Interviewer: The target is a bacterial STAS domain-containing protein, with this sequence: METFELKVTDQQGNVAVLEIAGYINNEGGEVIAKEARKLIDAGRHTLLLDLRATRIINSIGISLLLEVLEHTLEVKGTLAFCSLTPSIAKTFQIMGLAQYTRIFPDRVTALTELLPSQ

The starting binder is: SVREMEEDMRRALERYLREFREHARTTEDILRIFGEFVRSLQRIAEAYGGGEAGLFAILKFFKQFLEELNV

Backbone model:
Amino acid sequence: METFELKVTDQQGNVAVLEIAGYINNEGGEVIAKEARKLIDAGRHTLLLDLRATRIINSIGISLLLEVLEHTLEVKGTLAFCSLTPSIAKTFQIMGLAQYTRIFPDRVTALTELLPSQ
Amino acid sequence: SVREMEEDMRRALERYLREFREHARTTEDILRIFGEFVRSLQRIAEAYGGGEAGLFAILKFFKQFLEELNV
Repeated sequence: METFELKVTDQQGNVAVLEIAGYINNEGGEVIAKEARKLIDAGRHTLLLDLRATRIINSIGISLLLEVLEHTLEVKGTLAFCSLTPSIAKTFQIMGLAQYTRIFPDRVTALTELLPSQ
Repeated sequence: SVREMEEDMRRALERYLREFREHARTTEDILRIFGEFVRSLQRIAEAYGGGEAGLFAILKFFKQFLEELNV
């Protein structure tokens, strides 16, 4: 049974990457929300959640991601995702979350788009 | 007003929670009901001018819907 893990990969500018592994439920979602708040408070107003190791998300987990979205919007920031399974991507699109966030196929593409041009 | 917008959104929340409890049998039903609820919130927000207040109200009631479903 897979445990929940979160790793923050430090980054360039105001962008932070959160690598997520495991089930995004109430427990996993709270870990994400807590870490996201710290990063936003520290000035990282663009958050990229890399979900390549997440297969399952429940309604409470999504609610906690909406809380993260709300916090990023309060500072005029951006919440983005990458490496979504087709099932999770469909869920995000049908629920309208895709309209308020940025979704990318992978981390390289996401960082190319989220980091300011030089 | 924000109060009137939220009253409309609360009524939509109650309606879609009832629809979920009475009619959701498959994953497709659940996702359809989610999408219809979000679109209803968007229409309500537009009727009251949209903007940042509308967006935060949508998020408030969408979060509440998800917490009540607990699926």

Designer: The structures and outcomes here are a model's predictions, plausible but not verified by measurement.

Interviewer: What does Leu59→Arg do in the binder's third helix?

Designer: It is predicted to weaken binding greatly. Leucine rests against the target's Leu69 and Glu70, whereas the arginine version cannot be placed reliably. A charged group probably fits poorly beside that target leucine, even with a glutamate nearby. The starting sequence remains the working design.

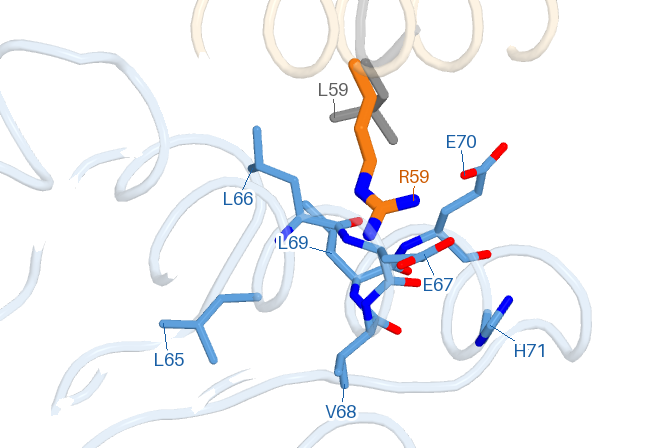
Leu59→Arg is overlaid on the earlier pose near target Leu69 and Glu70, with the old side chain gray, the new one orange and target residues blue. These views use one predicted model apiece and draw its polar contacts as dashes; the text counts only contacts that most of the models share.

Interviewer: And Phe56→Leu, a turn earlier in that helix?

Designer: This candidate is inferior by the score. The ring lies across the target's Glu70, Leu73 and Glu74, and with leucine the binding arrangement becomes uncertain. Leucine is still hydrophobic, so the ring's broad, flat surface may be what matters. Phenylalanine stays.

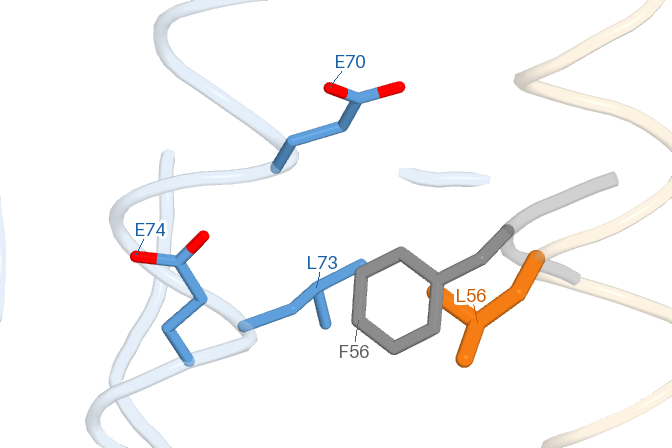
Phe56→Leu is shown with target Glu70, Leu73 and Glu74.

Interviewer: What about Leu69→Ile, at the end of the binder's third helix?

Designer: By the model, it is more likely to bind. Leucine only grazes the target's Ser59, while isoleucine, which branches closer to the backbone, settles against it. Elsewhere, the target's Met95 gains contact with binder Leu31 and loses it with binder Phe62. A snugger helix end may explain the gain, and Ile69 enters the working design.

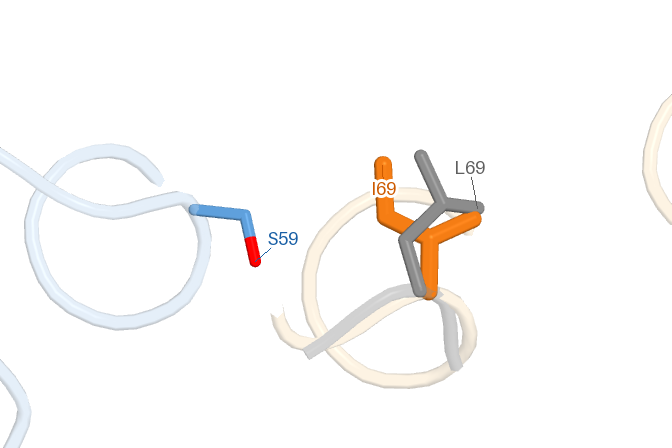
Leu69→Ile is shown beside target Ser59.

Interviewer: How does Phe34→Tyr/Glu52→Asp/Lys63→Asp fare?

Designer: It is far inferior by the score and is dropped. In the working design, Phe34 in the second helix touches target Met95, Glu52 pairs with target Lys76, and Lys63 lies on target Leu66 while forming a salt bridge to target Glu70. The candidate has no dependable pose. A short, acidic aspartate near that glutamate could be unfavorable, but the three effects cannot be separated.

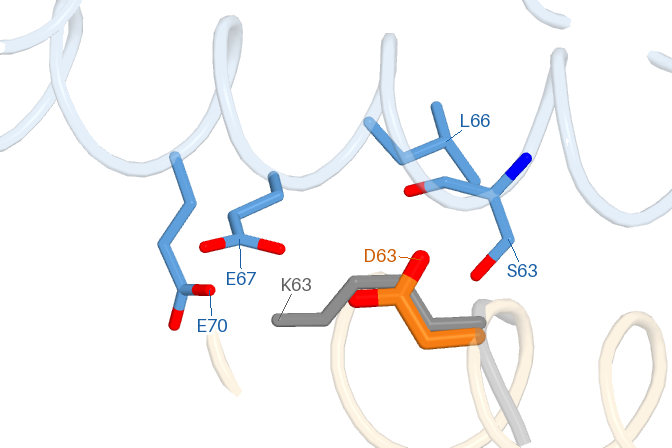
Lys63→Asp is overlaid on the earlier pose near target Ser63, Leu66, Glu67 and Glu70.

Interviewer: What happens with Gly35→Ala/Asn70→Arg/Val71→Ile?

Designer: Binding is predicted to weaken, so none is kept. Binder position 35 still only brushes target Ile94. In the binder's tail, Ile71 retains a backbone hydrogen bond to target Ser59, but Arg70 loses the one asparagine makes, though it still touches target Ile60. Binder Leu31 also leaves target Thr91 and Met95, while binder Phe62 regains that methionine. The losses may outweigh the gain.

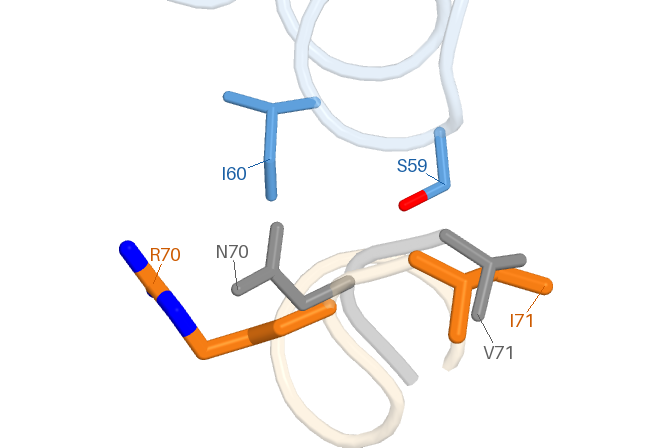
Asn70→Arg/Val71→Ile is shown with target Ser59 and Ile60.

Interviewer: And reversing a charge in the binder's third helix with Glu67→Arg?

Designer: That is predicted to strengthen binding. Both side chains lean on the target's Ile60, but arginine trades a hydrogen bond with target Ser63 for a salt bridge with the target's own Glu67. Binder Lys63 now touches that glutamate too, and binder Phe62 meets target Met95. A positive charge seems to suit this acidic stretch, and Arg67 is carried forward.

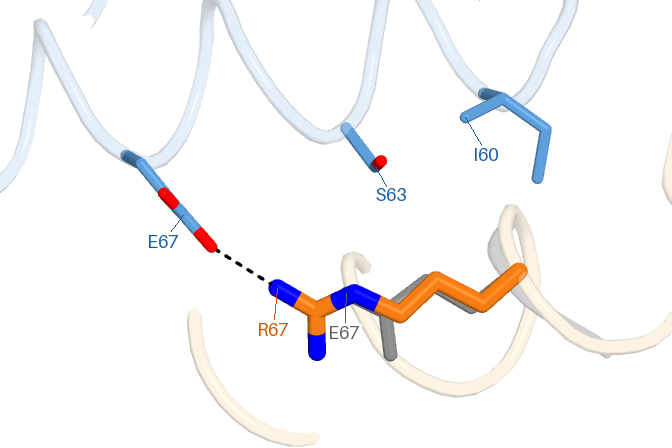
The binder's Glu67→Arg is shown with target Ile60, Ser63 and Glu67.

Interviewer: What does Lys63→Tyr give?

Designer: A candidate much less likely to bind, by the model. Lysine runs along the target's Leu66, Glu67 and Glu70, pairing its charge with the last. With tyrosine, no convincing complex emerges. A rigid, bulky ring probably cannot follow the same path as a flexible chain, so lysine stays.

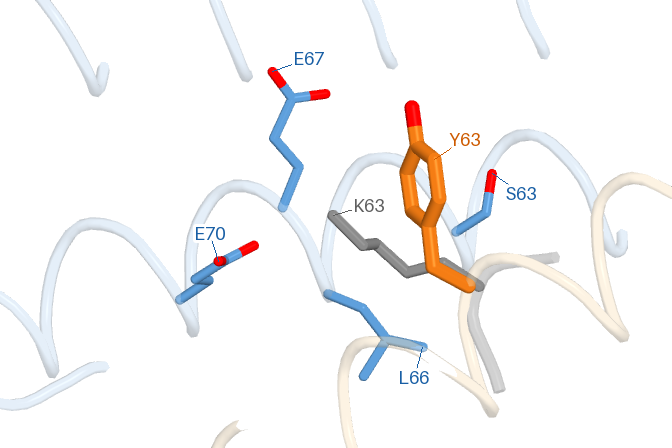
Lys63→Tyr is shown with target Ser63, Leu66, Glu67 and Glu70.

Interviewer: How about Leu66→Phe in the same binder helix?

Designer: By the score it is inferior, and leucine is retained. Phenylalanine keeps the backbone hydrogen bond to target Ser59 and the packing against target Ser59, Ile62, Ser63 and Met95, and also reaches the target's Leu66. Despite some gains elsewhere, binder Gln42 loses its hydrogen bonds to target Gln99 and Tyr100, and binder Leu31 leaves target Thr91. The larger side chain may shift how the helices sit.

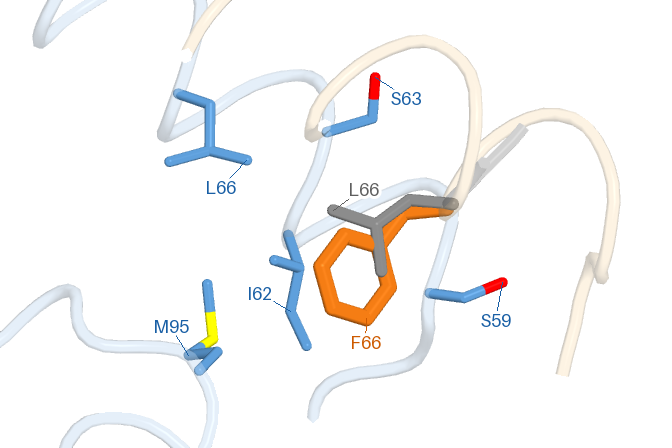
The binder's Leu66→Phe is shown among target Ser59, Ile62, Ser63, Leu66 and Met95.

Interviewer: What comes of Phe62→Val/Leu66→Asn/Ile69→His?

Designer: It is predicted to weaken binding sharply and is set aside. The three existing side chains form a nonpolar strip along the third helix, covering target residues that include Ser59, Leu66 and Met95. Shrinking one and making two polar leaves the binder's placement unresolved. Lost hydrophobic packing is a likely cause, though no single edit can be blamed.

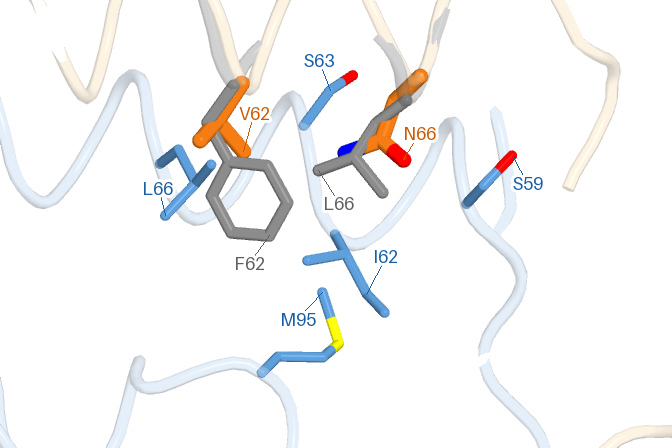
Phe62→Val/Leu66→Asn is overlaid on the earlier pose near target Ser59, Ile62, Leu66 and Met95.

Interviewer: And Phe56→Gln?

Designer: It is far inferior by the score. Glutamine makes no lasting contact where the ring covers target Glu70, Leu73 and Glu74. Binder Leu55 also loses target Leu73, and binder Lys63 loses target Glu67. Since leucine costs less here, both nonpolar character and size appear to count. The working design keeps Phe56.

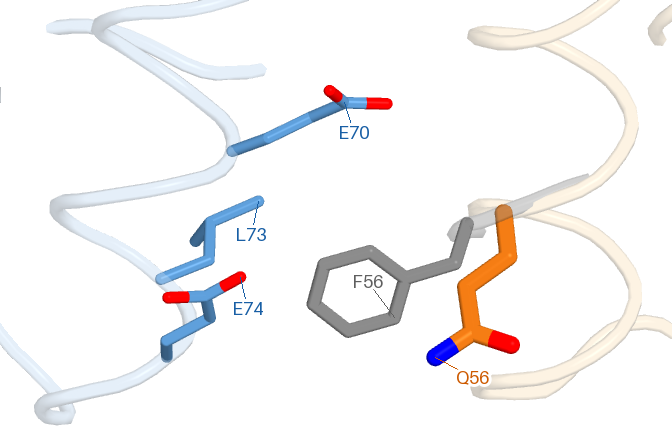
Phe56→Gln is shown with target Glu70, Leu73 and Glu74.

Interviewer: Where does Glu52→Asp/Lys63→His/Arg67→His land?

Designer: By the model it is far less likely to bind, so it is discarded. Binder Glu52 hardly reaches target Lys76 at this stage, but binder Lys63 and Arg67 form salt bridges with target Glu70 and Glu67. The candidate finds no reliable position. Histidines are shorter and mostly uncharged, so they may replace those long chains poorly, although the aspartate could contribute.

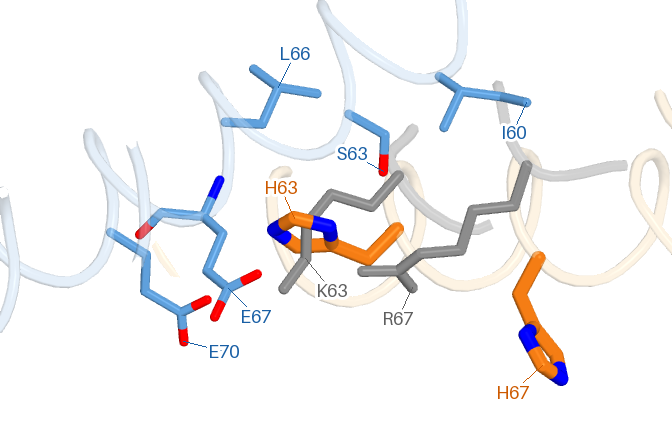
Lys63→His/Arg67→His is shown with target Ile60, Leu66, Glu67 and Glu70.

Interviewer: What about Leu55→Val/Lys60→Arg/Lys63→Glu, all in the third helix?

Designer: It is about level by the score, and the working design stands. Valine keeps target Tyr100 but loses target Leu73, and binder position 60 still only skims target Glu70. Binder Glu63 stays on target Leu66, but puts a like charge near target Glu70 in place of the salt bridge. The contacts do not explain this tolerance, but the bridge seems dispensable in this combination.

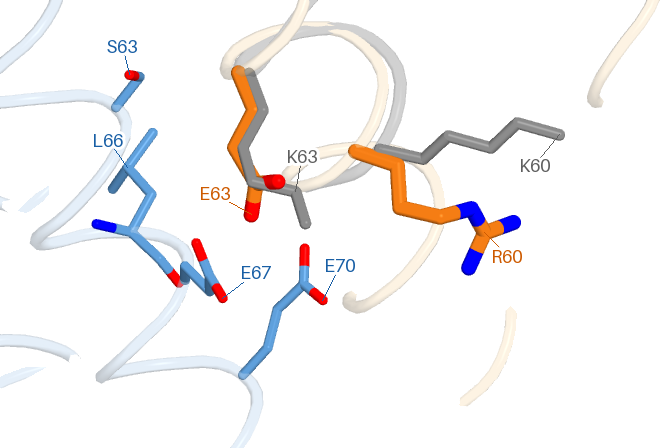
Lys60→Arg/Lys63→Glu is shown with target Ser63, Leu66, Glu67 and Glu70.

Interviewer: In the second helix, what does Phe34→Leu do?

Designer: It gives a candidate that is superior by the score and becomes the working design. Leucine sits against the target's Met95 just as phenylalanine does, so the contacts offer no clear reason. A smaller, more adaptable hydrophobic side chain may simply fit better beside the methionine.

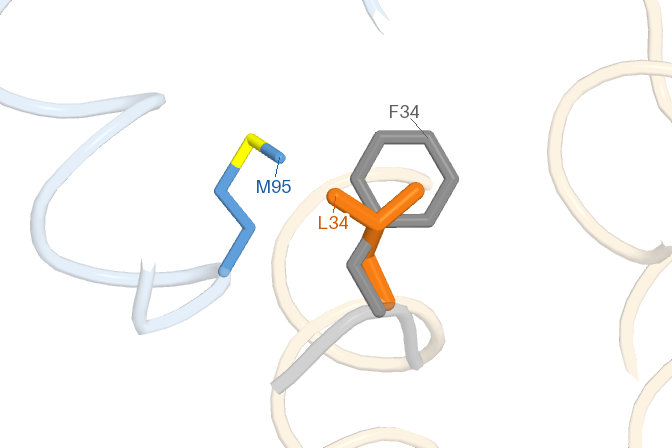
Phe34→Leu is shown beside target Met95.

Interviewer: And Leu55→Met/Lys60→Gly/Phe62→Leu?

Designer: Together they are predicted to strengthen binding, and all three are kept. Their partners are unchanged: Met55 lies on target Leu73 and Tyr100, Leu62 lies on target Leu66 and Met95, and Gly60 scarcely meets target Glu70. Elsewhere, binder Leu34 gains target Ile94 and binder Leu59 gains target Tyr100, while binder Gln42 loses its hydrogen bonds to target Gln99 and Tyr100. Closer nonpolar packing may outweigh that loss, but the credit belongs to the set.

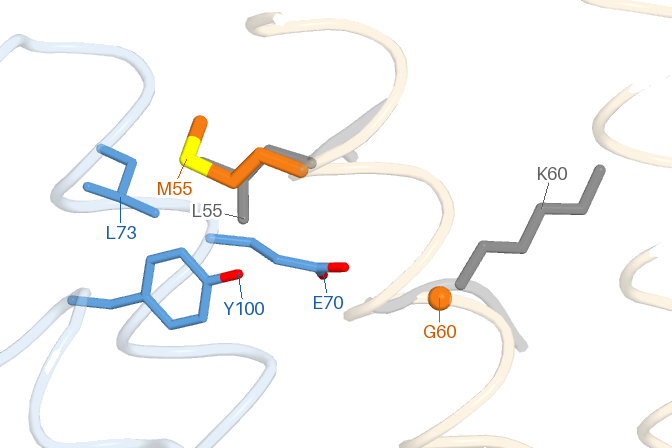
Leu55→Met/Lys60→Gly is shown with target Glu70, Leu73 and Tyr100.

Interviewer: What is the effect of Glu52→Tyr, early in the third helix?

Designer: Predicted binding is essentially unchanged. Glutamate forms a salt bridge with Lys76 in a target loop, which tyrosine only brushes. That charge pair probably adds little, as is common where water competes at an interface's edge. Glutamate remains.

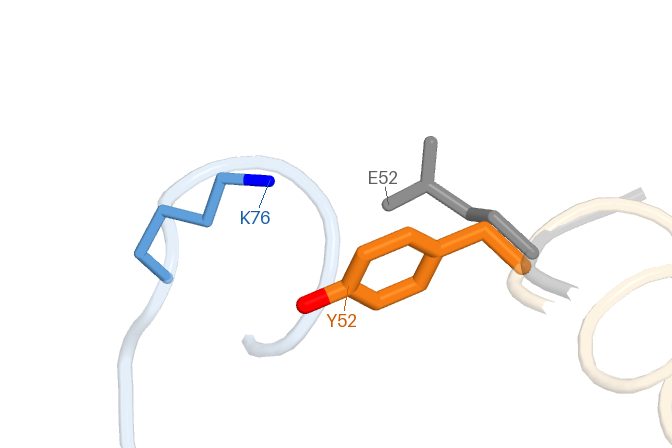
Glu52→Tyr is shown beside target Lys76.

Interviewer: How does Ala24→Gly/Gly60→Arg/Lys63→Arg compare?

Designer: It is about as likely to bind, by the model, and is not adopted. Binder position 24, in a loop, has no stable target contact either way, and position 60 stays marginal. Arg63 forms salt bridges with both target Glu67 and Glu70, where lysine bridges only to Glu70, but it no longer packs against the latter. Arginine looks like an acceptable substitute, with no evident net gain.

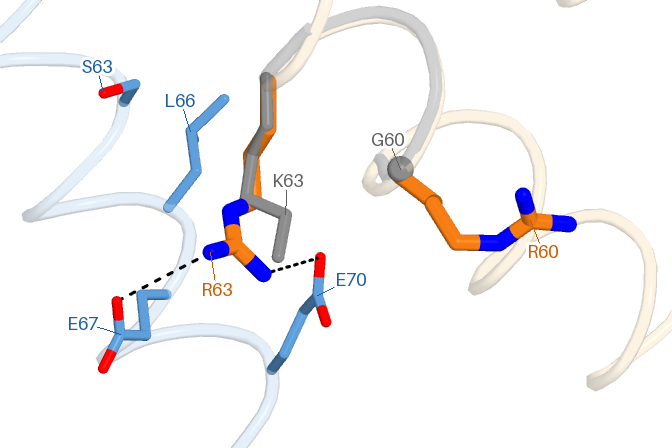
Gly60→Arg/Lys63→Arg is shown with target Ser63, Leu66, Glu67 and Glu70.

Interviewer: And Lys63→His on its own?

Designer: That candidate is inferior by the score. Lysine touches the target's Ser63, Leu66, Glu67 and Glu70, while histidine keeps only the serine and makes no salt bridge. Since the candidates with glutamate or arginine here hold level and both touch target Leu66, lost packing may matter more than lost charge. Lysine stays.

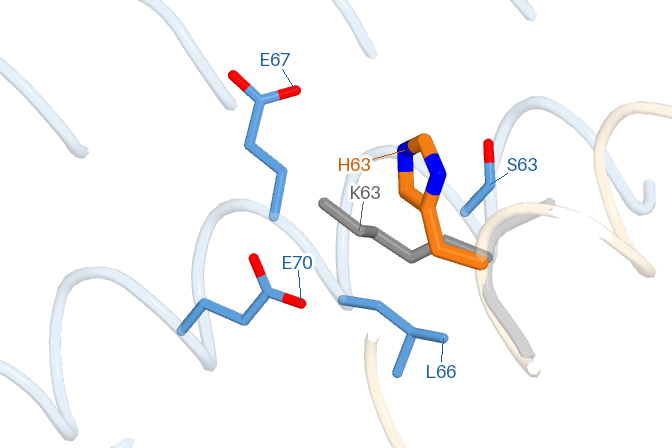
Lys63→His is shown with target Ser63, Leu66, Glu67 and Glu70.

Interviewer: What does Leu59→Glu do?

Designer: It makes the design much less likely to bind, by the model, and is rejected. Leucine now nestles against target Leu69, Glu70 and Tyr100, and the glutamate version has no trustworthy pose. Repulsion from target Glu70 may contribute, but arginine also fares badly, which suggests the site needs a nonpolar side chain.

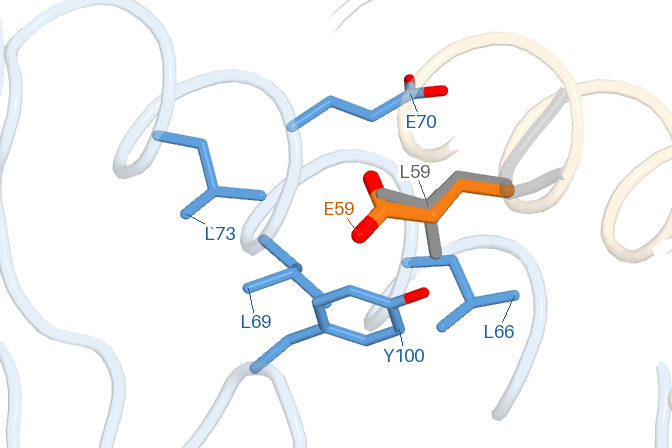
Leu59→Glu is overlaid on the earlier pose near target Leu69, Glu70 and Tyr100.

Interviewer: Which design is best overall?

Designer: The one carrying Phe34→Leu/Leu55→Met/Lys60→Gly/Phe62→Leu/Glu67→Arg/Leu69→Ile, which is far superior to the start by the score. Its sequence is: SVREMEEDMRRALERYLREFREHARTTEDILRILGEFVRSLQRIAEAYGGGEAGMFAILGFLKQFLREINV

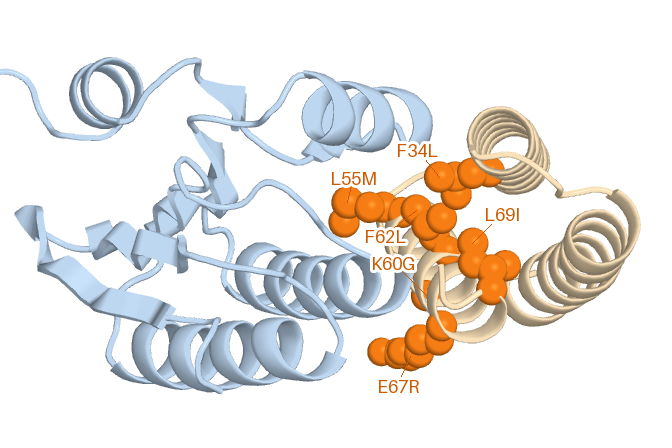
The whole final complex shows the target in pale blue and the binder in pale orange, with side chains that differ from the start as orange spheres.

Interviewer: So what does this target want from a binder?

Designer: The predictions favor a hydrophobic face, mostly on the third helix, covering the target's Leu66, Leu69, Leu73, Met95 and Tyr100. On the binder, that means an aromatic ring at 56, leucines at 59 and 66, and isoleucine at 69, with Met55 and Leu62 supported only as part of a set. The second helix adds Leu31, Leu34 and Val38 over the target's Ile94 and Met95, and the tail makes backbone hydrogen bonds to target Ser59.

Beside the target's Glu67 and Glu70, the predictions favor arginine at binder position 67 and a long, flexible chain such as lysine at 63. Binder positions 52 and 60 appear tolerant. The changes to avoid, by the model, are either charge at 59, a smaller or polar residue at 56, rings at 63 or 66, and stripping the nonpolar bulk from 62, 66 and 69 together.